Mutating a nanobody against an ArsR family regulator

The target is a bacterial ArsR family transcriptional regulator: MESATATRMFEALSSPVRLAVFRRLVREGPEGMVASAIAEALDLPPTNLSFHLKNLSQAGLVSATQEGRFQRYRAHVEVMVELISYLAEDCCAGAFEQCIELPLPTAPGRRRSTTRPARPVTRPTR

The starting nanobody, numbered sequentially along its chain: QVQLQESGGGLVQPGGSLRLSCAASGSGFIINIMGWYRQAPGKQRELVAAINRDGDTVYADSVKGRFTISRDNAKNTVYLQMNSLKPEDTAVYYCTAILEGEDEEYWGQGTQVTVSS

A model of the two together, with the target as the first chain:
Amino acid sequence: MESATATRMFEALSSPVRLAVFRRLVREGPEGMVASAIAEALDLPPTNLSFHLKNLSQAGLVSATQEGRFQRYRAHVEVMVELISYLAEDCCAGAFEQCIELPLPTAPGRRRSTTRPARPVTRPTR
Amino acid sequence: QVQLQESGGGLVQPGGSLRLSCAASGSGFIINIMGWYRQAPGKQRELVAAINRDGDTVYADSVKGRFTISRDNAKNTVYLQMNSLKPEDTAVYYCTAILEGEDEEYWGQGTQVTVSS
Repeated sequence: MESATATRMFEALSSPVRLAVFRRLVREGPEGMVASAIAEALDLPPTNLSFHLKNLSQAGLVSATQEGRFQRYRAHVEVMVELISYLAEDCCAGAFEQCIELPLPTAPGRRRSTTRPARPVTRPTR
Repeated sequence: QVQLQESGGGLVQPGGSLRLSCAASGSGFIINIMGWYRQAPGKQRELVAAINRDGDTVYADSVKGRFTISRDNAKNTVYLQMNSLKPEDTAVYYCTAILEGEDEEYWGQGTQVTVSS
């Protein structure tokens, strides 16, 4: 993932309303929600929500499909995982055992035995 | 205080065109979003199109490519150009506005659009 792509996603999520919309869609899972249901759940005017959904869609965080007269929105969970992984890339200089366990649904598939031990403190400190 | 006045509704044949206008009157406000909803008899009110102060637009999928929303910020007026009209577009069309810094939606009284042979 490129830095510019990550920046656009964070800009889209920097709104409390857009963050709430995105998290609601993540919780809904693969089925997603029709736009009217999102507006009702978050107590938003449909016009206002439509601009928030457009922003999230342009950032690549959500998608929409037409179902008759309704649009159904879904969170792009894979993109969210990529963004989280981008932030955690090279955590603790590659010594994940000393840092934290990632909160993702599945543990990284890295080989535990081939990961070097936590890097010893070899740097002079003042 | 904002008052919204729609005009331009009427009877039109299928495939025809109609242009709705909505003027916002009052003083001491800046309008962030103007939009159009419609309500057919026995159905729920639905968003048709909206436009923000910067000219960004949103449309219901059922009207994309047929309807065009535009706005004159100097006149606080929104327009809805409706082309290729179908009988299912028959409804009362309501103008709405959301003021800058507010979440409340202001509503016009509505104008009837009827698409029928």

All structures and binding outcomes here are computed predictions, and none has been measured in an experiment.

1. Is mutating the binder's isoleucine 33 to tyrosine (CDR1) and asparagine 52 to leucine (CDR2) tolerated without loss of affinity? No, predicted affinity falls. Neither version settles into a credible position on the target, so there are no reliable contacts to explain the difference. The starting design remains the reference, the best design so far.

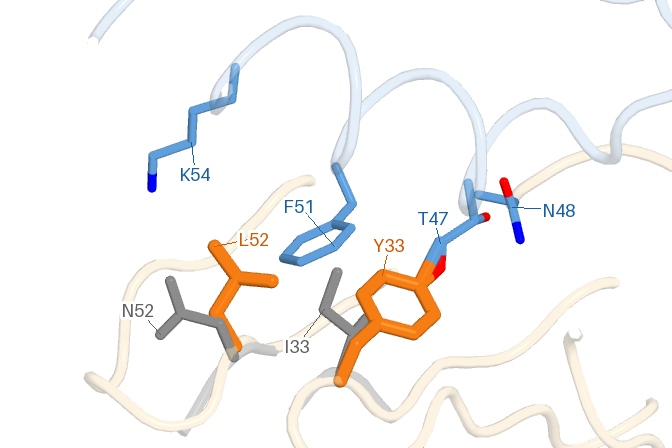
Isoleucine 33 to tyrosine and asparagine 52 to leucine near the target's Thr47, Asn48, Phe51 and Lys54, with the old binder overlaid on the new pose, old side chains gray, new ones orange and target residues blue. In every panel, a dashed line is a polar contact in that particular model; the text goes by what most predictions agree on, which may be fewer bonds.

2. Does mutating tyrosine 59 to lysine (CDR2), isoleucine 98 to asparagine and glutamate 105 to aspartate (both CDR3) disrupt association? No, predicted association improves, and a credible pose appears. Lys59 makes a backbone hydrogen bond with the target's Gln58, and Asn98 hydrogen-bonds to the target's Asn48. Asp105 rests against the target's Thr47 and hydrogen-bonds to it, including to its backbone. Short polar side chains seem to suit this polar patch, though no one mutation can take the credit. All three enter the reference.

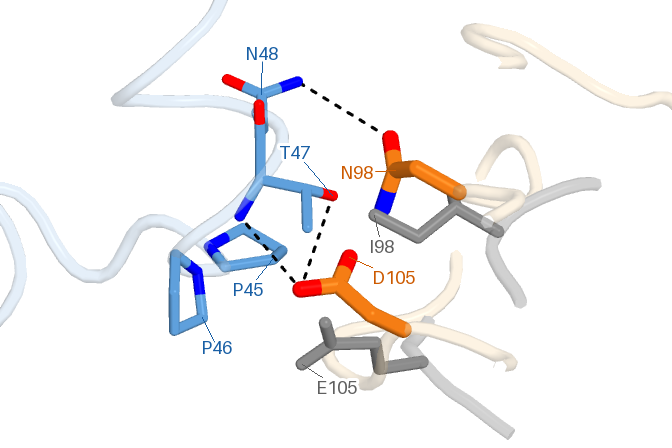
Glutamate 105 to aspartate and isoleucine 98 to asparagine, with the target's Pro45, Pro46, Thr47 and Asn48.

3. Is it true that threonine 57 to alanine (CDR2) with aspartate 103 to asparagine (CDR3) would favor binding? It is, according to the prediction. Residue 57 only grazes the target's Gln58 in either form. Asp103, however, sits close to the target's Asp43, one negative charge beside another, whereas neutral Asn103 hydrogen-bonds to it. Trading repulsion for a bond is the likely explanation, although the mutations are not tested separately. Both are kept.

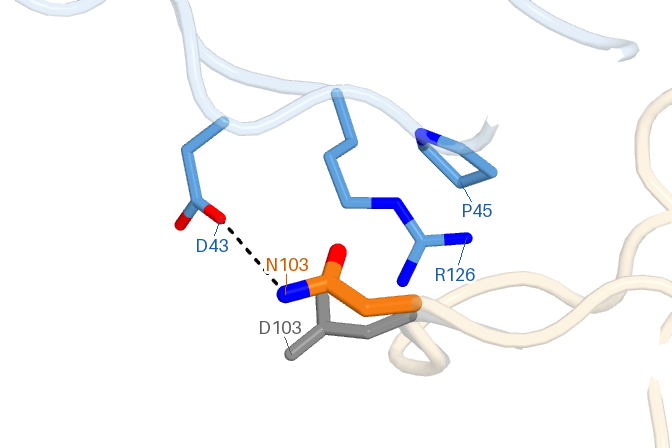
Aspartate 103 to asparagine, with the target's Asp43, Pro45 and Arg126.

4. Does asparagine 32 to histidine in CDR1 sacrifice binding strength? Yes, modelled strength drops. Asn32 just brushes the target's Asn48, and the larger histidine brushes both Asn48 and His52 without forming a bond. Such faint contacts do not explain the loss. The reference keeps Asn32.

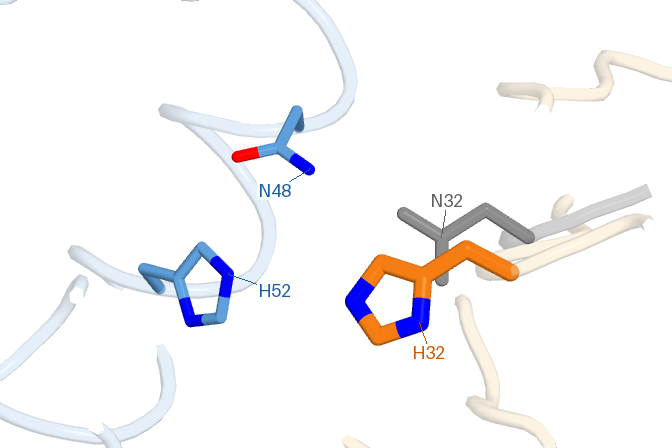
Asparagine 32 to histidine, with the target's Asn48 and His52.

5. Is valine 58 to threonine in CDR2 tolerated? No, predicted affinity falls sharply, and the binder no longer has a dependable pose. Val58 lies against the target's Phe51, Lys54 and Asn55. Threonine has nearly the same shape but replaces a methyl group with a hydroxyl, which is costly to bury without a hydrogen-bond partner. The position therefore seems to need a nonpolar surface, and Val58 stays.

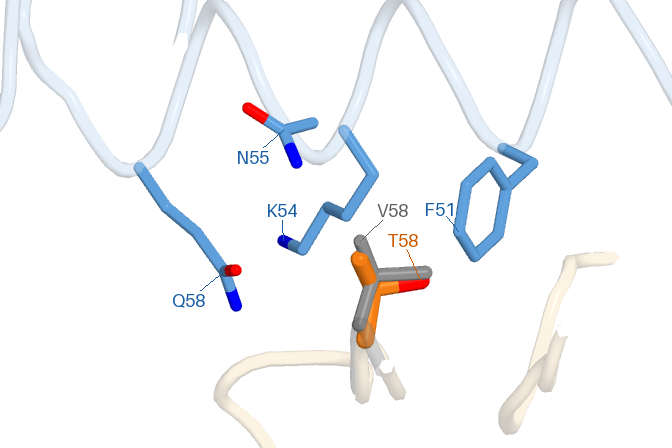
Valine 58 to threonine, with the target's Phe51, Lys54, Asn55 and Gln58.

6. Does asparagine 52 to alanine disrupt association with the target? No, association is predicted to strengthen. Both residues sit against the target's Phe51, but with alanine the binder's Asp56 also reaches that ring and hydrogen-bonds to the target's Asn55, while Asn98 gains packing against the target's Asn48. A small nonpolar side chain probably lets the neighboring residues settle closer. Ala52 joins the reference.

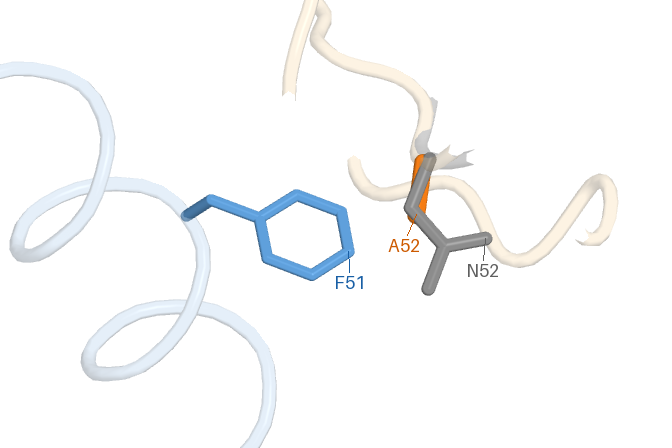
Asparagine 52 to alanine, with the target's Phe51.

7. Would glutamate 102 to aspartate in CDR3 favor binding over the reference? Yes, computed binding improves. The mutation keeps the negative charge and shortens the side chain by one carbon. Both forms make only glancing contact with the target's Pro45, so the contacts leave the gain unexplained. Asp102 is carried forward.

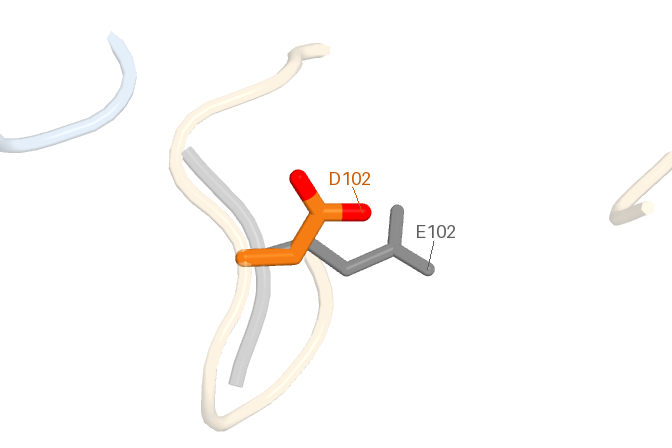
Glutamate 102 to aspartate, with no target residue close enough to be drawn.

8. Does mutating both aspartate 56 and aspartate 105 to tyrosine sacrifice binding strength? Yes, predicted strength drops steeply, and no reliable pose remains. In the reference, Asp56 forms a salt bridge with the target's Arg18 besides its contacts with Phe51 and Asn55. Asp105 hydrogen-bonds to the target's Thr47 and lies against it and Pro45. Bulky, neutral tyrosines probably cannot reproduce these close polar interactions, though either could be responsible. Both aspartates stay.

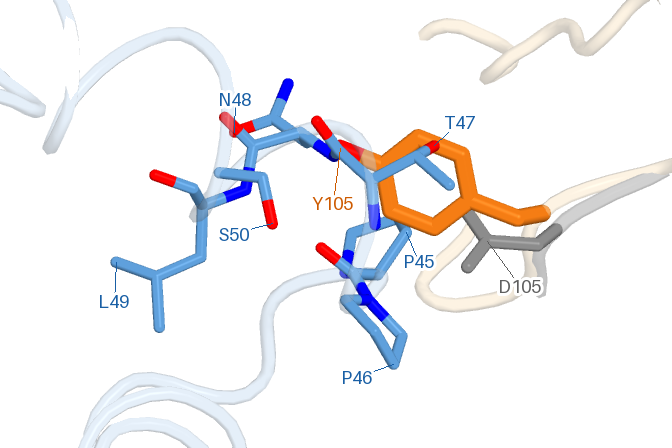
Aspartate 105 to tyrosine, overlaid on the reference pose, with the target's Pro45 through Ser50.

9. Are isoleucine 51 to tyrosine and aspartate 56 to glutamate, both in CDR2, tolerated together? Yes, predicted affinity is about the same. The binder's residue 51 hardly meets the target's Phe51 either way. Glu56 keeps the salt bridge to the target's Arg18 and the packing on Phe51 but loses the hydrogen bond to Asn55. The binder's Asp61 gains one to the target's Gln58, perhaps compensating. Position 56 appears to accept either acid, but with no clear gain the reference is unchanged.

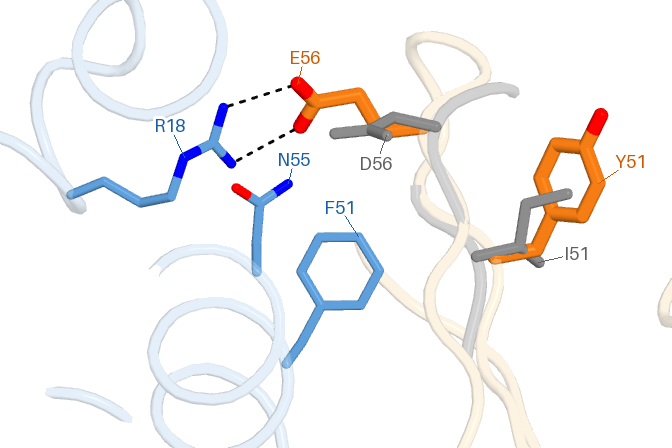
Aspartate 56 to glutamate and isoleucine 51 to tyrosine, with the target's Arg18, Phe51 and Asn55.

10. Does returning alanine 52 to asparagine disrupt association? Yes, the modelled association weakens. Asn52 still lies against the target's Phe51, but the binder's Asp56 loses its contact with that ring and its hydrogen bond to Asn55. A new salt bridge between the binder's Asp61 and the target's Lys54 does not make up the difference. This mirrors step 6, supporting the idea that alanine helps through its neighbors, and Ala52 is retained.

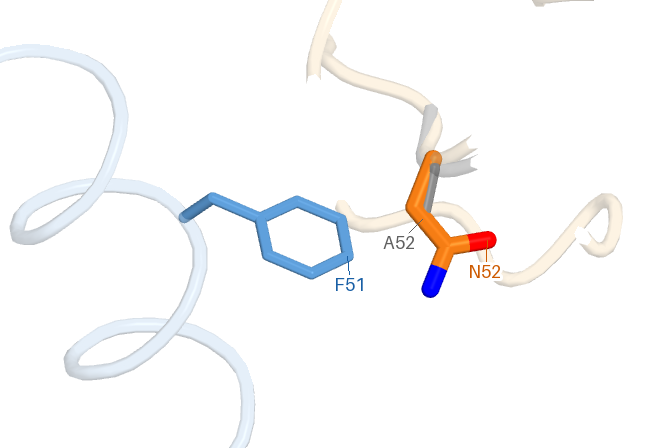
Alanine 52 to asparagine, with the target's Phe51.

11. Is it true that alanine 52 to leucine with asparagine 98 to tyrosine would favor binding? It is not: predicted binding is far worse, with no trustworthy pose. Ala52 fits against the target's Phe51, while Asn98 packs with the target's Pro45 and Asn48 and hydrogen-bonds to Thr47 and Asn48. Both replacements add bulk where the chains already meet, and tyrosine also removes the bonding amide. Crowding at either site is plausible, and neither mutation is kept.

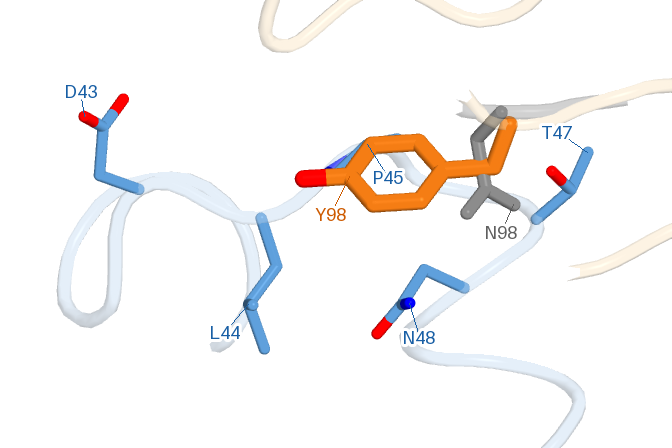
Asparagine 98 to tyrosine, overlaid on the reference pose, with the target's Asp43, Leu44, Pro45, Thr47 and Asn48.

12. Does combining isoleucine 33 to arginine, aspartate 56 to tyrosine and threonine 96 to aspartate (CDR3) sacrifice strength? Yes, computed strength falls greatly, and the pose becomes uncertain. In the reference, Ile33 rests against the target's Asn48 and Phe51, and Thr96 against its Thr47. The mutations put charges at both packing sites and remove the acid that pairs with the target's Arg18. Any of these could explain the result, and the reference stands.

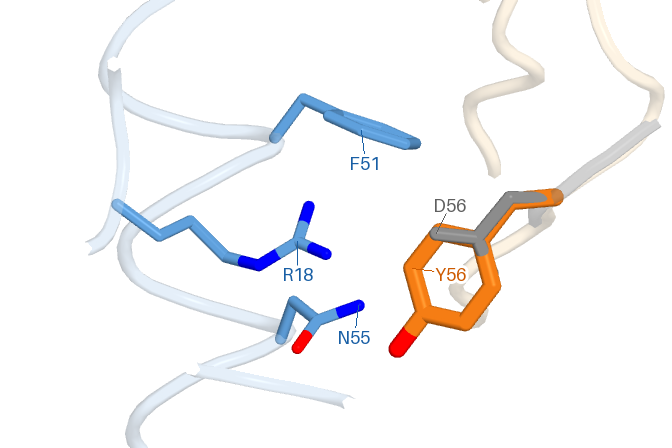
Aspartate 56 to tyrosine, overlaid on the reference pose, with the target's Arg18, Phe51 and Asn55.

13. Is alanine 52 to phenylalanine tolerated without loss of affinity? No, the predicted loss is large, and the binder cannot be placed with confidence. An aromatic ring might seem a natural partner for the target's Phe51, but alanine's lone methyl group already reaches it. With asparagine also doing worse than alanine, this single mutation suggests that space is the limit here. Ala52 stays.

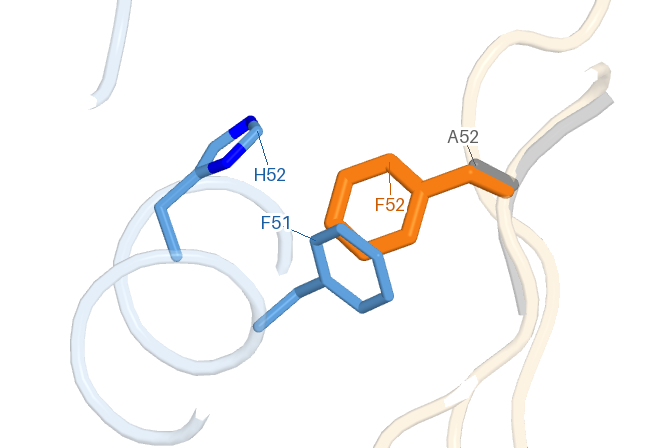
Alanine 52 to phenylalanine, overlaid on the reference pose, with the target's Phe51 and His52.

14. Does aspartate 56 to asparagine disrupt association? Yes, association is predicted to weaken. Asn56 preserves the packing on the target's Phe51 and the hydrogen bond to Asn55, but without a charge it loses the salt bridge to Arg18. The binder's Asp61 again pairs with the target's Lys54 without offsetting this. Since the shape hardly changes, the negative charge itself appears to matter, and Asp56 is kept.

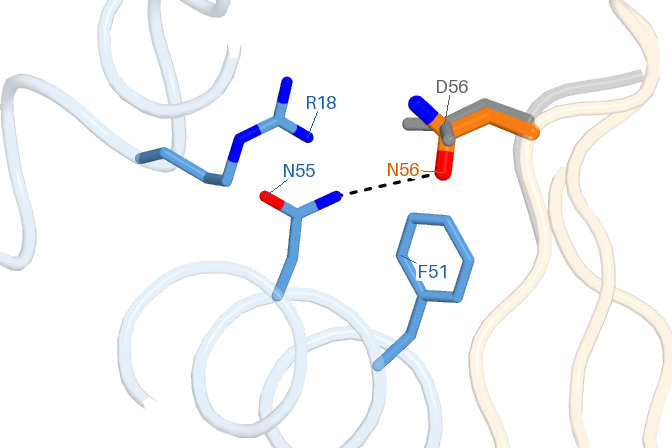
Aspartate 56 to asparagine, with the target's Arg18, Phe51 and Asn55.

15. Would alanine 50 to lysine, alanine 52 to aspartate and aspartate 56 to leucine, all in CDR2, favor binding? No, modelled binding is much worse, and no convincing pose is found. All three reference residues touch the target's Phe51. The mutations put larger, charged groups against that nonpolar ring and remove the partner of the target's Arg18. Their separate effects are unknown, and none is adopted.

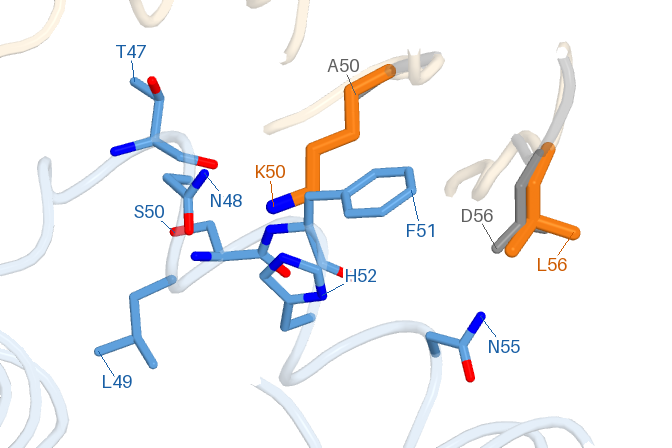
Aspartate 56 to leucine and alanine 50 to lysine, overlaid on the reference pose, with the target's Thr47 through His52 and Asn55.

16. Does asparagine 98 to glutamine sacrifice binding strength? Yes, predicted strength declines. Gln98 still packs with the target's Pro45 and Asn48 and hydrogen-bonds to Asn48, but the bond to Thr47 is gone. The binder's Asn103 and Asp105 also lose packing against the target's Asp43 and Pro45, respectively, although the Asp61 salt bridge appears again. One extra carbon seems enough to misplace the amide and loosen CDR3, so Asn98 remains.

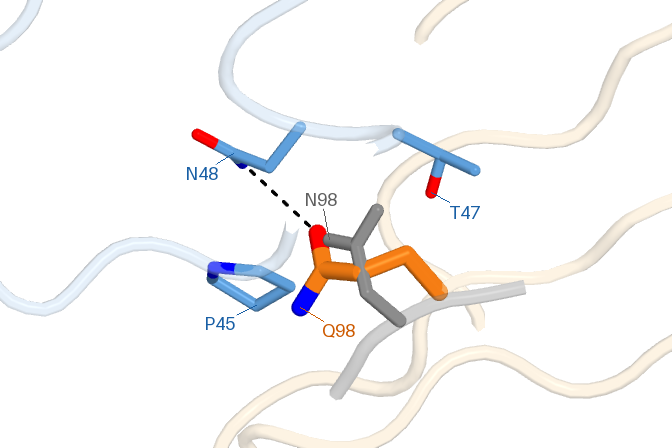
Asparagine 98 to glutamine, with the target's Pro45, Thr47 and Asn48.

17. Are aspartate 56 to serine, asparagine 103 to alanine and aspartate 105 to serine tolerated together? No, predicted affinity drops a long way. Ser56 loses the bonds to the target's Arg18 and Asn55 and only skims Phe51, and Ala103 gives up the target's Asp43. Ser105 still bonds to the target's Thr47, but no longer to its backbone, and leaves Pro45. The binder's Asn98 also loses its Pro45 contact and its bond to Asn48. New contacts from the binder's Leu47 to the target's Ser50, and from Asp61 to Lys54, evidently cannot replace so much. The reference is unchanged.

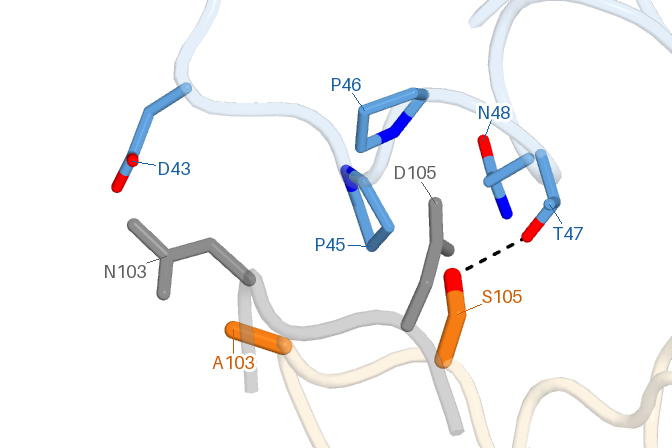
Aspartate 105 to serine and asparagine 103 to alanine, with the target's Asp43, Pro45, Pro46, Thr47 and Asn48.

18. Does asparagine 98 to glycine disrupt association? Yes, severely, in the prediction. With no side chain, Gly98 makes only faint contact with the target's Asn48, losing both hydrogen bonds and the packing on Pro45. Alongside step 16, this suggests that the position needs an amide at just asparagine's reach, and the reference keeps it.

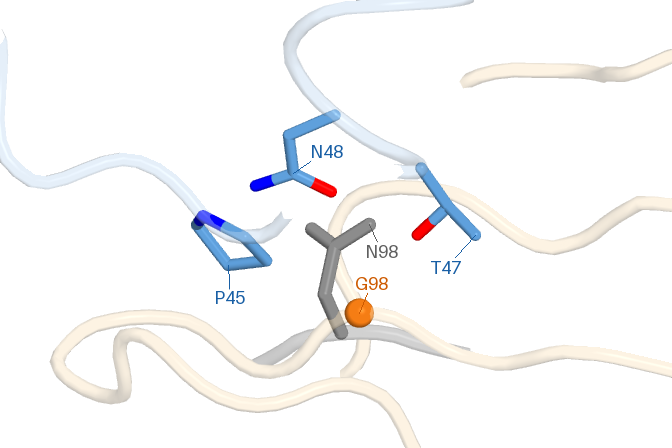
Asparagine 98 to glycine, with the target's Pro45, Thr47 and Asn48.

The best design overall is the reference from step 7, predicted to bind far better than the start and with a confidently modelled interface. It carries the mutations to Ala52, Ala57, Lys59, Asn98, Asp102, Asn103 and Asp105: QVQLQESGGGLVQPGGSLRLSCAASGSGFIINIMGWYRQAPGKQRELVAAIARDGDAVKADSVKGRFTISRDNAKNTVYLQMNSLKPEDTAVYYCTANLEGDNEDYWGQGTQVTVSS

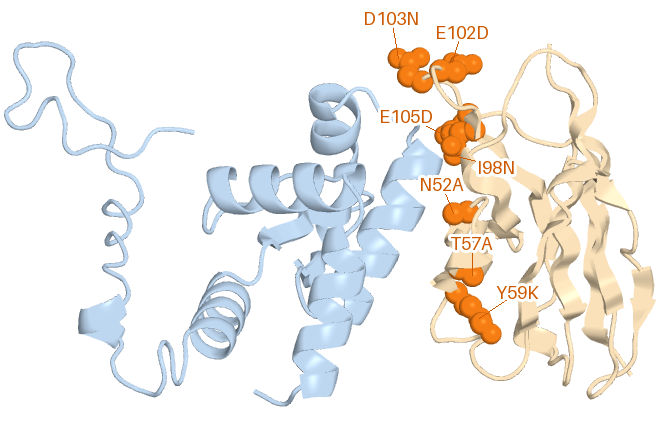
The whole final complex, with the target pale blue, the binder pale orange and the side chains that differ from the start as orange spheres.

The predictions favor a binder that covers two patches on this target. Around the target's Phe51, they favor nonpolar side chains of modest size: Ile33, Ala50, Ala52 and Val58, with single mutations supporting the last two. Beside these, position 56 does best with an acid that pairs with the target's Arg18, and residue 59 makes a backbone bond with Gln58.

Along the target's Asp43 to Asn48, the predictions favor short polar side chains in CDR3: Asn98 bonding to Thr47 and Asn48, Asp105 bonding to Thr47, and neutral Asn103 facing Asp43. The binder's Tyr37, Thr96 and Trp107 complete the packing around Thr47. The predictions disfavor bulk at binder position 52, a hydroxyl at 58, loss of the charge at 56, a longer or missing side chain at 98 and, probably, a negative charge next to the target's Asp43.